The target is a PspA/IM30 family protein from Streptomyces.

Target sequence: MRVRDLIRRFRGDQTRAAGVIAGQAVKIRDLEARLETAEAAVVKLMRGGGADIDRVGFLTTELERRARQIDQLRAGVVDDAQTAALRFALQQERAAVRALESRLAMLQAANDGISSPAVAA

Starting nanobody, numbered sequentially along the chain: EVQLQASGGGLVQPGGSLRLSCAASGIKSPHGTMSWYRQAPGKQREVVATIFSRGKTAYQDSVEGRFTISRDMAKNTVYLQMNSLKPEDTAVYFCNAQEYRGEWYNYWGQGTQVTVSS

Structure prediction before any mutation:
């Protein structure tokens, strides 16, 4: 597999990762809004004297279930963002290597031209 | 094994202050909900203050503005600062912690007695 093909595959992977990150961000915002609503419900139950501990216990458990879902999605978003950053850095390194290869080829051609009469034509 | 140790109770005059502590040991996931409950003689146990894993707090109306729940995430310890104490706050105070172990579990500490009397 050539270096060009690896770079093309990295760029495709970055595009897919960005799309996944954007979709997860929308999902996180939706879950956060629903979590805020459920938190308000717990506050309302507690203001009623707090005696309905079974309902408070159930709702706090459901809140923590949703909070865990959000944490898992965010961890995936952070990992995807870090992966994209590393792939971008690798792409930069590959570009630098290609630039050095081009400069080496130019220096080699110039050196051959010094030794060859055909270039003086 | 999860163990909750509540401390800081005692006898105090009306208007006084106390700070309750509840250290949770054996918890692997410190991000669950922690709460303070109380049970007065002859009454049902009731929730007093809750701190959610995201840090939001909730209070019973009778204690809001006087009590503050807080949490040390590194120590898995929850606190209840009780100011402007009233005789009606007299109760055994219990802490509760939630933990995820494939499903959600609730753990209860032993109570600490708070007595507000002149």
């Amino acid at each position: 597999m050539r270096v060009r093909d690896l770079i093309r595959r990295f760029r495709g992977d970055q595009t897919r990762a960005a799309g996944v990150i954007a979709g997860q961000a929308v999902k996180i915002r939706d879950l956060e809004a629903r979590l805020e609503t459920a938190e308000a419900a717990v506050v309302k139950l507690m203001r009623g004297g707090g005696a309905d501990i079974d309902r408070v216990g159930f709702l706090t458990t459901e809140l923590e279930r949703r909070a865990r879902q959000i944490d898992q999605l965010r961890a995936g978003v952070v990992d995807d963002a870090q992966t994209a950053a590393l792939r971008f850095a690798l792409q930069q390194e590959r570009a630098a290597v290609r630039a050095l290869e081009s400069r080496l080829a130019m220096l080699q051609a110039a050196n051959d031209g010094i030794s060859s009469p055909a270039v003086a034509a | 094994e999860v163990q909750l140790q509540a401390s800081g109770g005692g006898l105090v005059q009306p208007g006084g202050s106390l700070r309750l502590s509840c250290a949770a040991s054996g918890i692997k996931s410190p991000h669950g909900t922690m709460s303070w409950y109380r049970q007065a003689p002859g009454k049902q146990r009731e929730v007093v203050a809750t701190i959610f894993s995201r840090g939001k707090t909730a209070y019973q109306d009778s204690v809001e503005g006087r009590f503050t729940i807080s949490r040390d995430m590194a120590k898995n310890t929850v606190y209840l600062q009780m100011n402007s104490l009233k005789p009606e706050d007299t109760a055994v105070y219990f802490c509760n912690a939630q933990e995820y172990r494939g499903e959600w579990y609730n753990y209860w500490g032993q109570g600490t007695q708070v007595t507000v009397s002149s």

All structures and outcomes described here are computed predictions rather than laboratory measurements.

## Trial 1: T33V

The first swap is T33V in the binder's CDR1, where threonine rests against the target's T60 and E64 and hydrogen-bonds to E64 through both side chain and backbone. T33V is predicted to weaken binding, so the starting design remains the baseline. The variant cannot be placed reliably on the target. Valine keeps threonine's branched bulk without its hydroxyl, probably a poor trade beside a carboxylate.

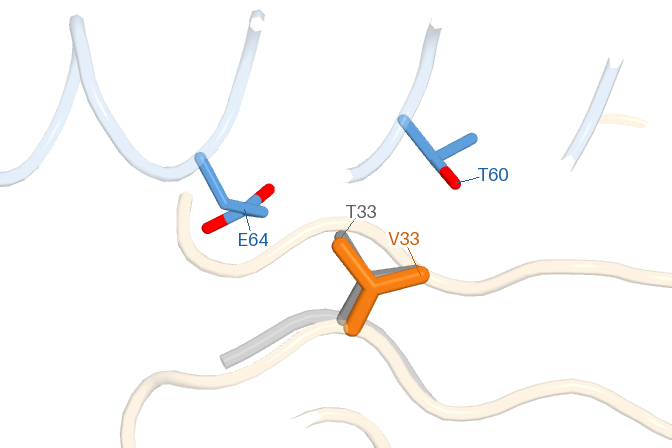
T33V beside target T60 and E64, with the old side chain gray, the new one orange and target residues blue. These views use one predicted model apiece and draw its polar contacts as dashes; the text goes by what most predictions agree on, which may be fewer bonds.

## Trial 2: Y100V

In the binder's CDR3, Y100 lies against the target's R68. Given Y100V, the variant is expected to fall short of the baseline, and the swap is dropped. Again no dependable binding arrangement emerges. A short, branched side chain may be unable to replace the broad surface a ring offers to arginine.

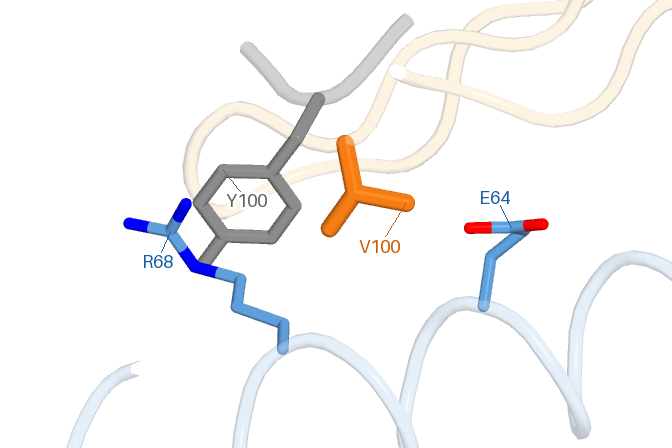
Y100V near target E64 and R68, with the variant overlaid on the earlier design's pose.

## Trial 3: Y100F and W104P

This trial pairs Y100F, at the CDR3 tyrosine touching target R68, with W104P, at a tryptophan in the same loop that covers target T61, E64, R65 and R68. Predicted binding improves, and both swaps enter the baseline.

F100 now meets target R65 as well as R68, while P104 retains T61 and R65. The binder's S53 loses its backbone hydrogen bond to target E64. Phenylalanine preserves the ring and proline may stiffen the loop, but their contributions cannot be separated.

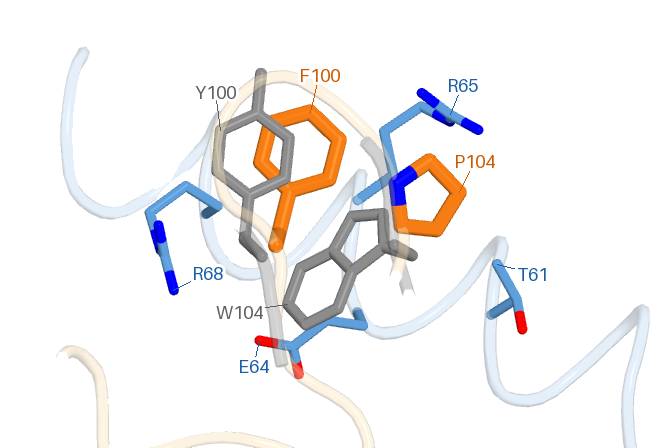
W104P and Y100F with target T61, E64, R65 and R68.

## Trial 4: T33A

The binder's T33 now touches target T60 and makes a backbone hydrogen bond to target E64. With T33A in place, predicted binding rises, and the swap is kept.

A33 sits against target E64. In the binder, S53 recovers its backbone bond to that glutamate and F52 reaches target T60, although Q98 loses hold of T60. Alanine and valine both lack the hydroxyl, so their opposite outcomes suggest that a smaller side chain lets its neighbours settle closer.

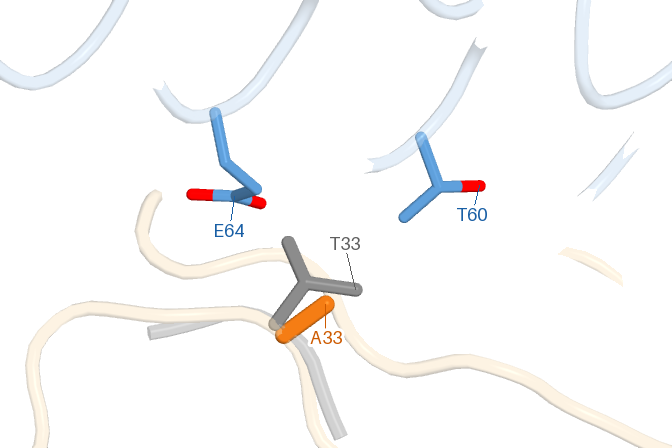
T33A with target T60 and E64.

## Trial 5: Q98R

The binder's Q98, in CDR3, hydrogen-bonds to target T61. Q98R is predicted to weaken binding, and the baseline stands. R98 keeps that bond and adds contact with target T60, while the binder's A33 gains a backbone bond to target E64. These contacts do not explain the decline.

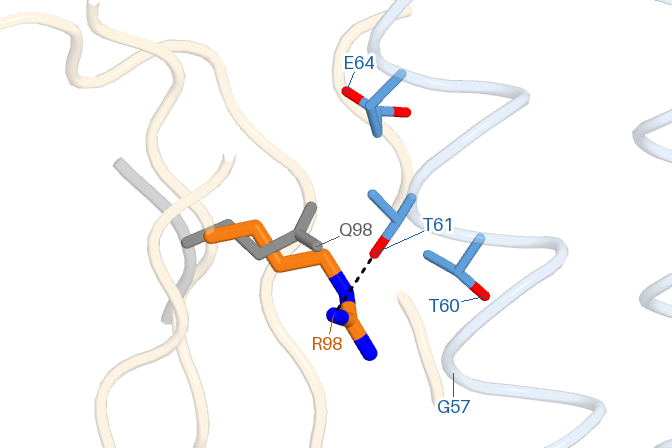
Q98R with target G57, T60, T61 and E64.

## Trial 6: G32K and Q98R

Here Q98R, at the glutamine bonded to target T61, is joined by G32K, at a CDR1 glycine that only grazes target E64. Given both swaps, the variant is expected to surpass the baseline, and both are carried forward.

K32 makes a backbone hydrogen bond to target E64, and R98 lies along target G57 and T60. CDR1 engages more widely: S29 hydrogen-bonds to target R68, and H31 meets target A67 and R68. Meanwhile, the binder's F100 leaves target E64 and R68, and P104 eases away from T61. Because Q98R alone is unfavorable, G32K makes the difference here, perhaps by reshaping CDR1. Whether it needs R98 is untested.

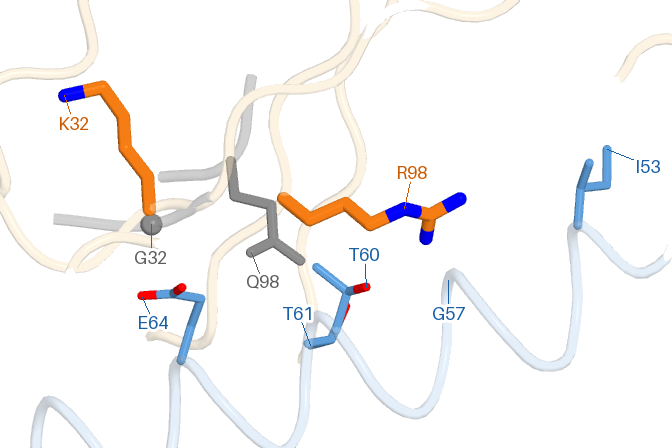
Q98R and G32K with target I53, G57, T60, T61 and E64.

## Trial 7: A58M

The swap A58M falls in the binder's CDR2, where alanine nestles against the target's hydrophobic V43 and M46. Predicted binding worsens, and the swap is discarded.

M58 keeps those partners and extends to target E39 and V42. However, the binder's F52 loses V42, and the binder's own E64 loses its salt bridge to target R47. Methionine suits the patch chemically, but its length probably displaces other contacts.

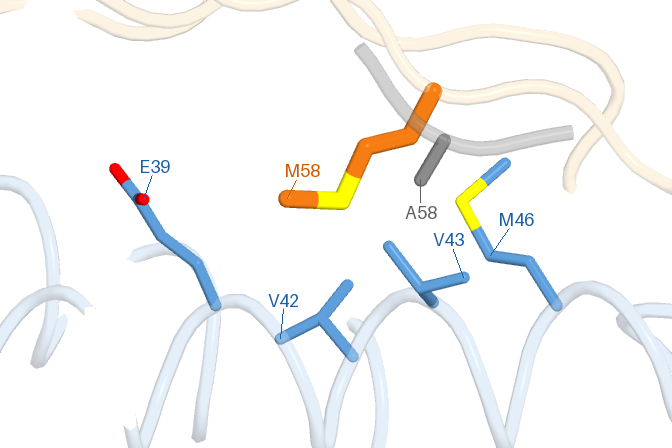
A58M with target E39, V42, V43 and M46.

## Trial 8: A58G

A58G removes the binder's methyl group that touches target V43 and M46. With glycine in place, predicted binding rises, and this becomes the baseline.

G58 hardly contacts either residue, but the binder's framework shifts. Its V47 leaves target G50 and V56 and moves its backbone hydrogen bond from G50 to G49, in the same target loop. Binder E46 also meets G49, and binder R45 meets target I53. Taken with A58M, this suggests that free space at position 58 helps the framework seat itself.

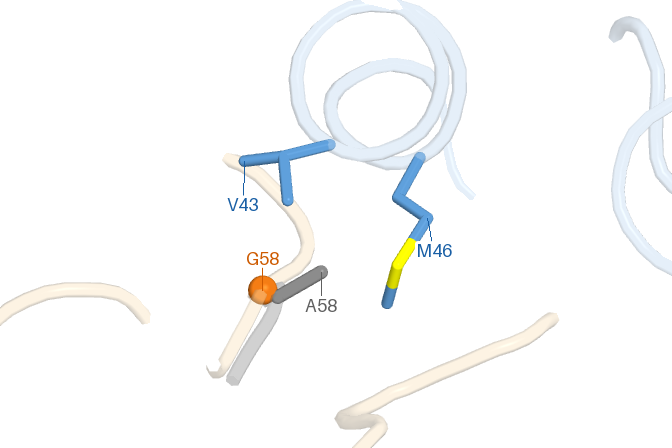
A58G with target V43 and M46.

## Trial 9: A33R

The binder's A33 rests against target E64. A33R is predicted to weaken binding sharply and is not kept.

R33 touches target T60 and E64 and hydrogen-bonds to T60, but forms no salt bridge with the glutamate. The binder's H31 loses target A67 and R68, and its V47 loses contact with G49. Crowding is the likely cause, consistent with alanine faring best at this position.

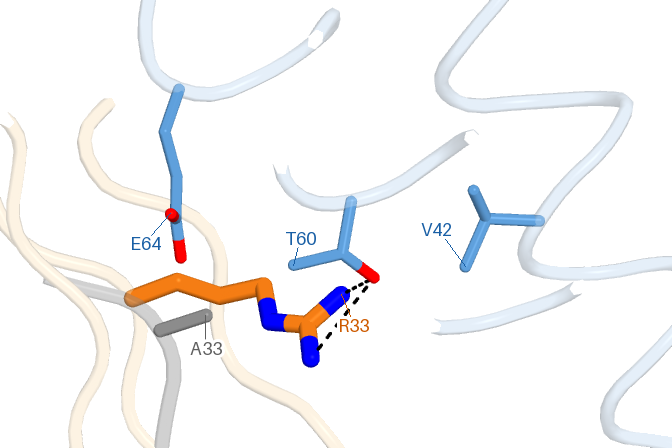
A33R with target V42, T60 and E64.

## Trial 10: S29R and S53L

In the binder, S29 of CDR1 hydrogen-bonds to target R68, and S53 of CDR2 bonds to target E64 through both backbone and hydroxyl. Given S29R and S53L, the variant is expected to fall far short of the baseline, and neither swap is retained.

R29 brings positive charge up to target R68, as does the binder's K32. L53 touches target E64, A67 and R68 without the serine's hydrogen bonds, and binder H31 loses A67, R68 and its bond to target D71. Charge repulsion and lost polar bonds are both plausible causes.

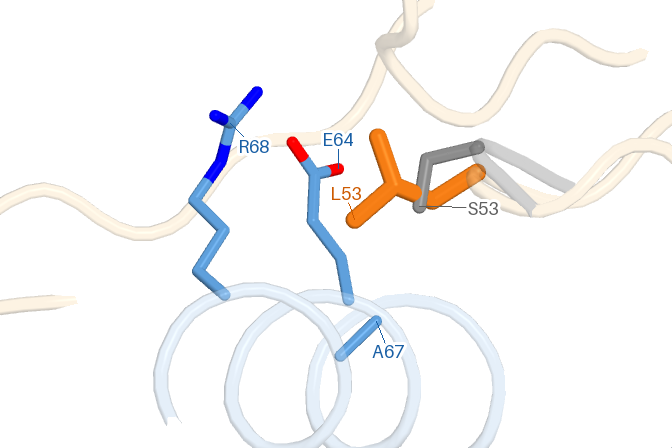
S53L with target E64, A67 and R68, with the old binder overlaid on the new pose.

## Trial 11: Y59P and F100L

Y59P alters a CDR2 tyrosine that skims target V43, M46 and R47, while F100L alters the CDR3 ring lying on target T61 and R65. Predicted binding worsens greatly, leaving the baseline unchanged.

P59 only brushes target R47, and L100 only brushes R68. The binder's E46 and V47 come away from target G49. Proline may distort the backbone and leucine may cover the helix poorly, but this trial cannot apportion the loss.

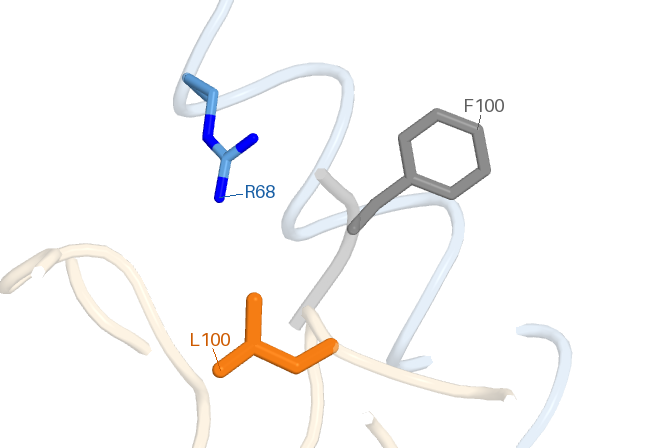
F100L near target R68, with the old binder overlaid on the new pose.

## Trial 12: H31R and P104V

The binder's H31, in CDR1, lies against target A67, R68 and D71 and hydrogen-bonds to D71, whereas P104 in CDR3 scarcely reaches target T61. With H31R and P104V in place, predicted binding falls steeply, and both are dropped.

R31 forms a salt bridge with target D71 but gives up histidine's broader contact, and V104 settles against T61. The binder's framework again loses target G49. The local gains apparently fail to offset a poorer overall fit, though neither swap can be singled out.

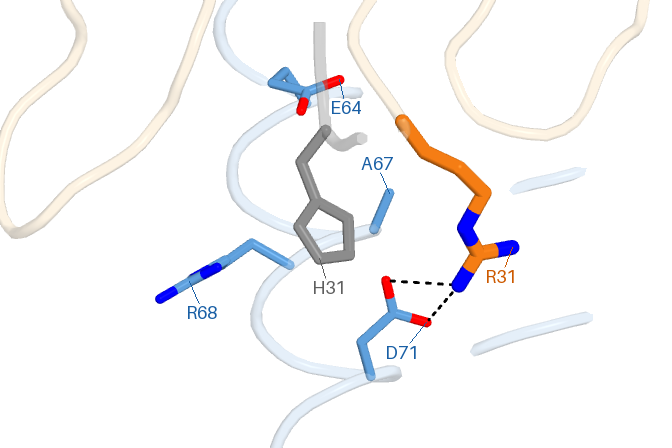
H31R with target E64, A67, R68 and D71.

## Trial 13: G58R and R98K

The binder's G58 sits just off target V43 and M46, and its R98 runs along target G57 and T60. Together, G58R and R98K are predicted to weaken binding severely, so the baseline stays.

The variant has no reliable placement from which to read contacts. A long, charged residue at 58 would fit the earlier signs that bulk is unwelcome there, but lysine at 98 may also contribute.

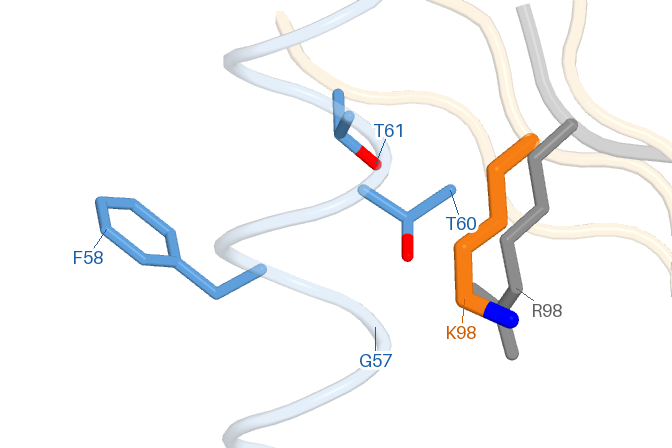
R98K with target G57, F58, T60 and T61.

## Trial 14: F100L

F100L now appears alone, replacing the binder's ring against target T61 and R65. The variant is expected to fall well below the baseline and is set aside.

L100 makes only glancing contact with target T61, R65 and R68. In CDR1, S29 loses its bond to R68, and H31 loses target A67 and R68. This swap suffices for a large predicted loss without Y59P. As with valine earlier, a hydrophobic side chain seems inadequate here unless it offers a flat ring.

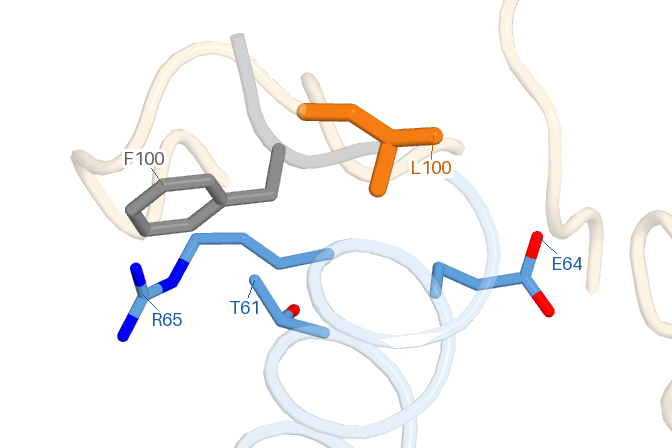
F100L with target T61, E64 and R65.

## Trial 15: R98G and F100Y

Both swaps lie in CDR3: R98G removes the side chain along target G57 and T60, and F100Y restores a hydroxyl to the ring on target T61 and R65. Predicted binding worsens, and neither is adopted.

G98 barely reaches target G57 and T61, and Y100 holds no stable contact. The binder's S29 and H31 also lose target R68, although its F52 gains E39 and V43. A more flexible loop or a more polar ring could be responsible.

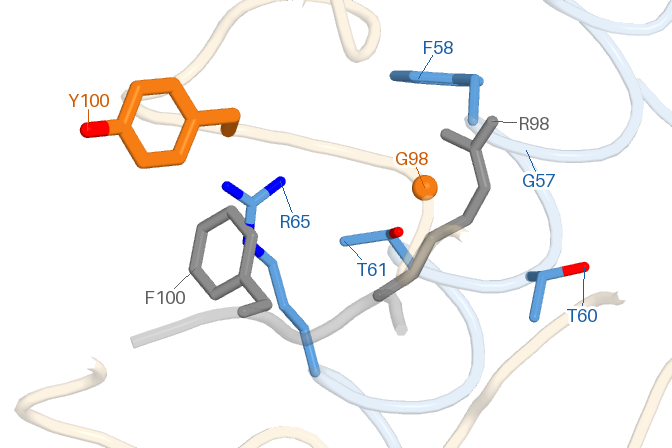
R98G and F100Y with target G57, F58, T60, T61 and R65.

## Trial 16: F52L

In the binder's CDR2, F52 spans target V42, T60 and L63. With F52L in place, predicted binding falls sharply, and the baseline is retained.

L52 keeps target T60 and picks up E39, but loses the hydrophobic V42 and L63. Binder E46 and V47 also release target G49. The ring probably bridges these helical surfaces in a way leucine cannot.

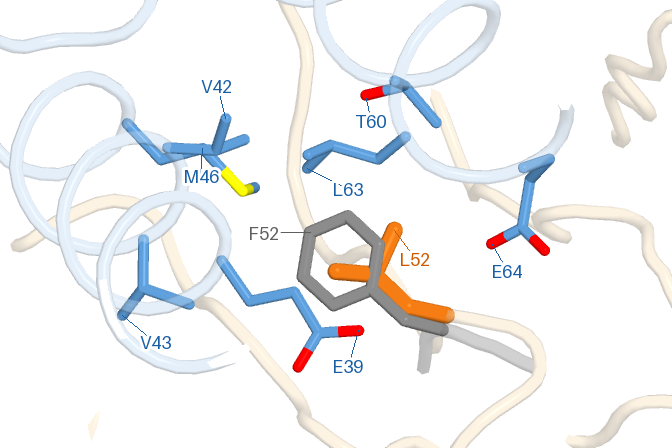
F52L with target E39, V42, V43, M46, T60, L63 and E64.

## The resulting design

The best design is the baseline from trial 8, carrying G32K, T33A, A58G, Q98R, Y100F and W104P. It is predicted to bind far better than the starting nanobody, and its interface is modelled with confidence.

Final sequence: EVQLQASGGGLVQPGGSLRLSCAASGIKSPHKAMSWYRQAPGKQREVVATIFSRGKTGYQDSVEGRFTISRDMAKNTVYLQMNSLKPEDTAVYFCNAREFRGEPYNYWGQGTQVTVSS

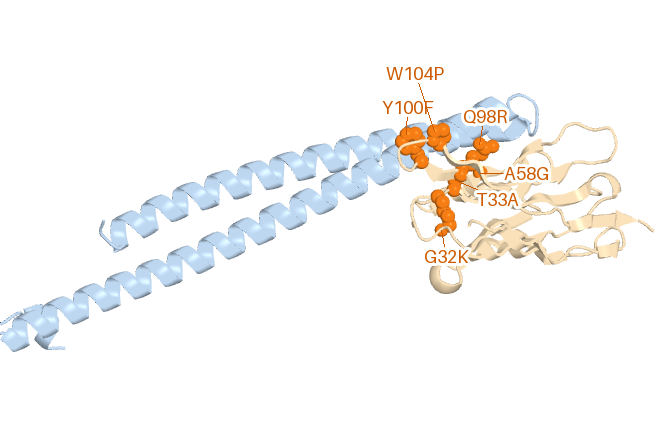
The whole final complex, with the target pale blue, the binder pale orange and side chains that differ from the start as orange spheres.

## What the target wants

The predictions favor aromatic rings at binder positions 52 and 100, with F52 on target V42, T60 and L63 and F100 on target T61 and R65. They favor very small residues at 33 and 58, apparently leaving room for neighbouring contacts. K32 with R98, and P104 with F100, are supported as pairs.

The favored design also keeps compact hydrogen-bonding side chains facing the target's charges: S29 at R68, H31 at D71 and S53 at E64. Its framework holds target G49 through V47 and E46, and target R47 through D61 and the binder's E64, although these framework positions are never varied.

The predictions argue against aliphatic replacements for either ring, against bulk at 33 or 58 and, more tentatively, against positive charge beside target R68. Above all, they disfavor swaps that gain a local contact while loosening CDR1 or the framework's hold on the target loop.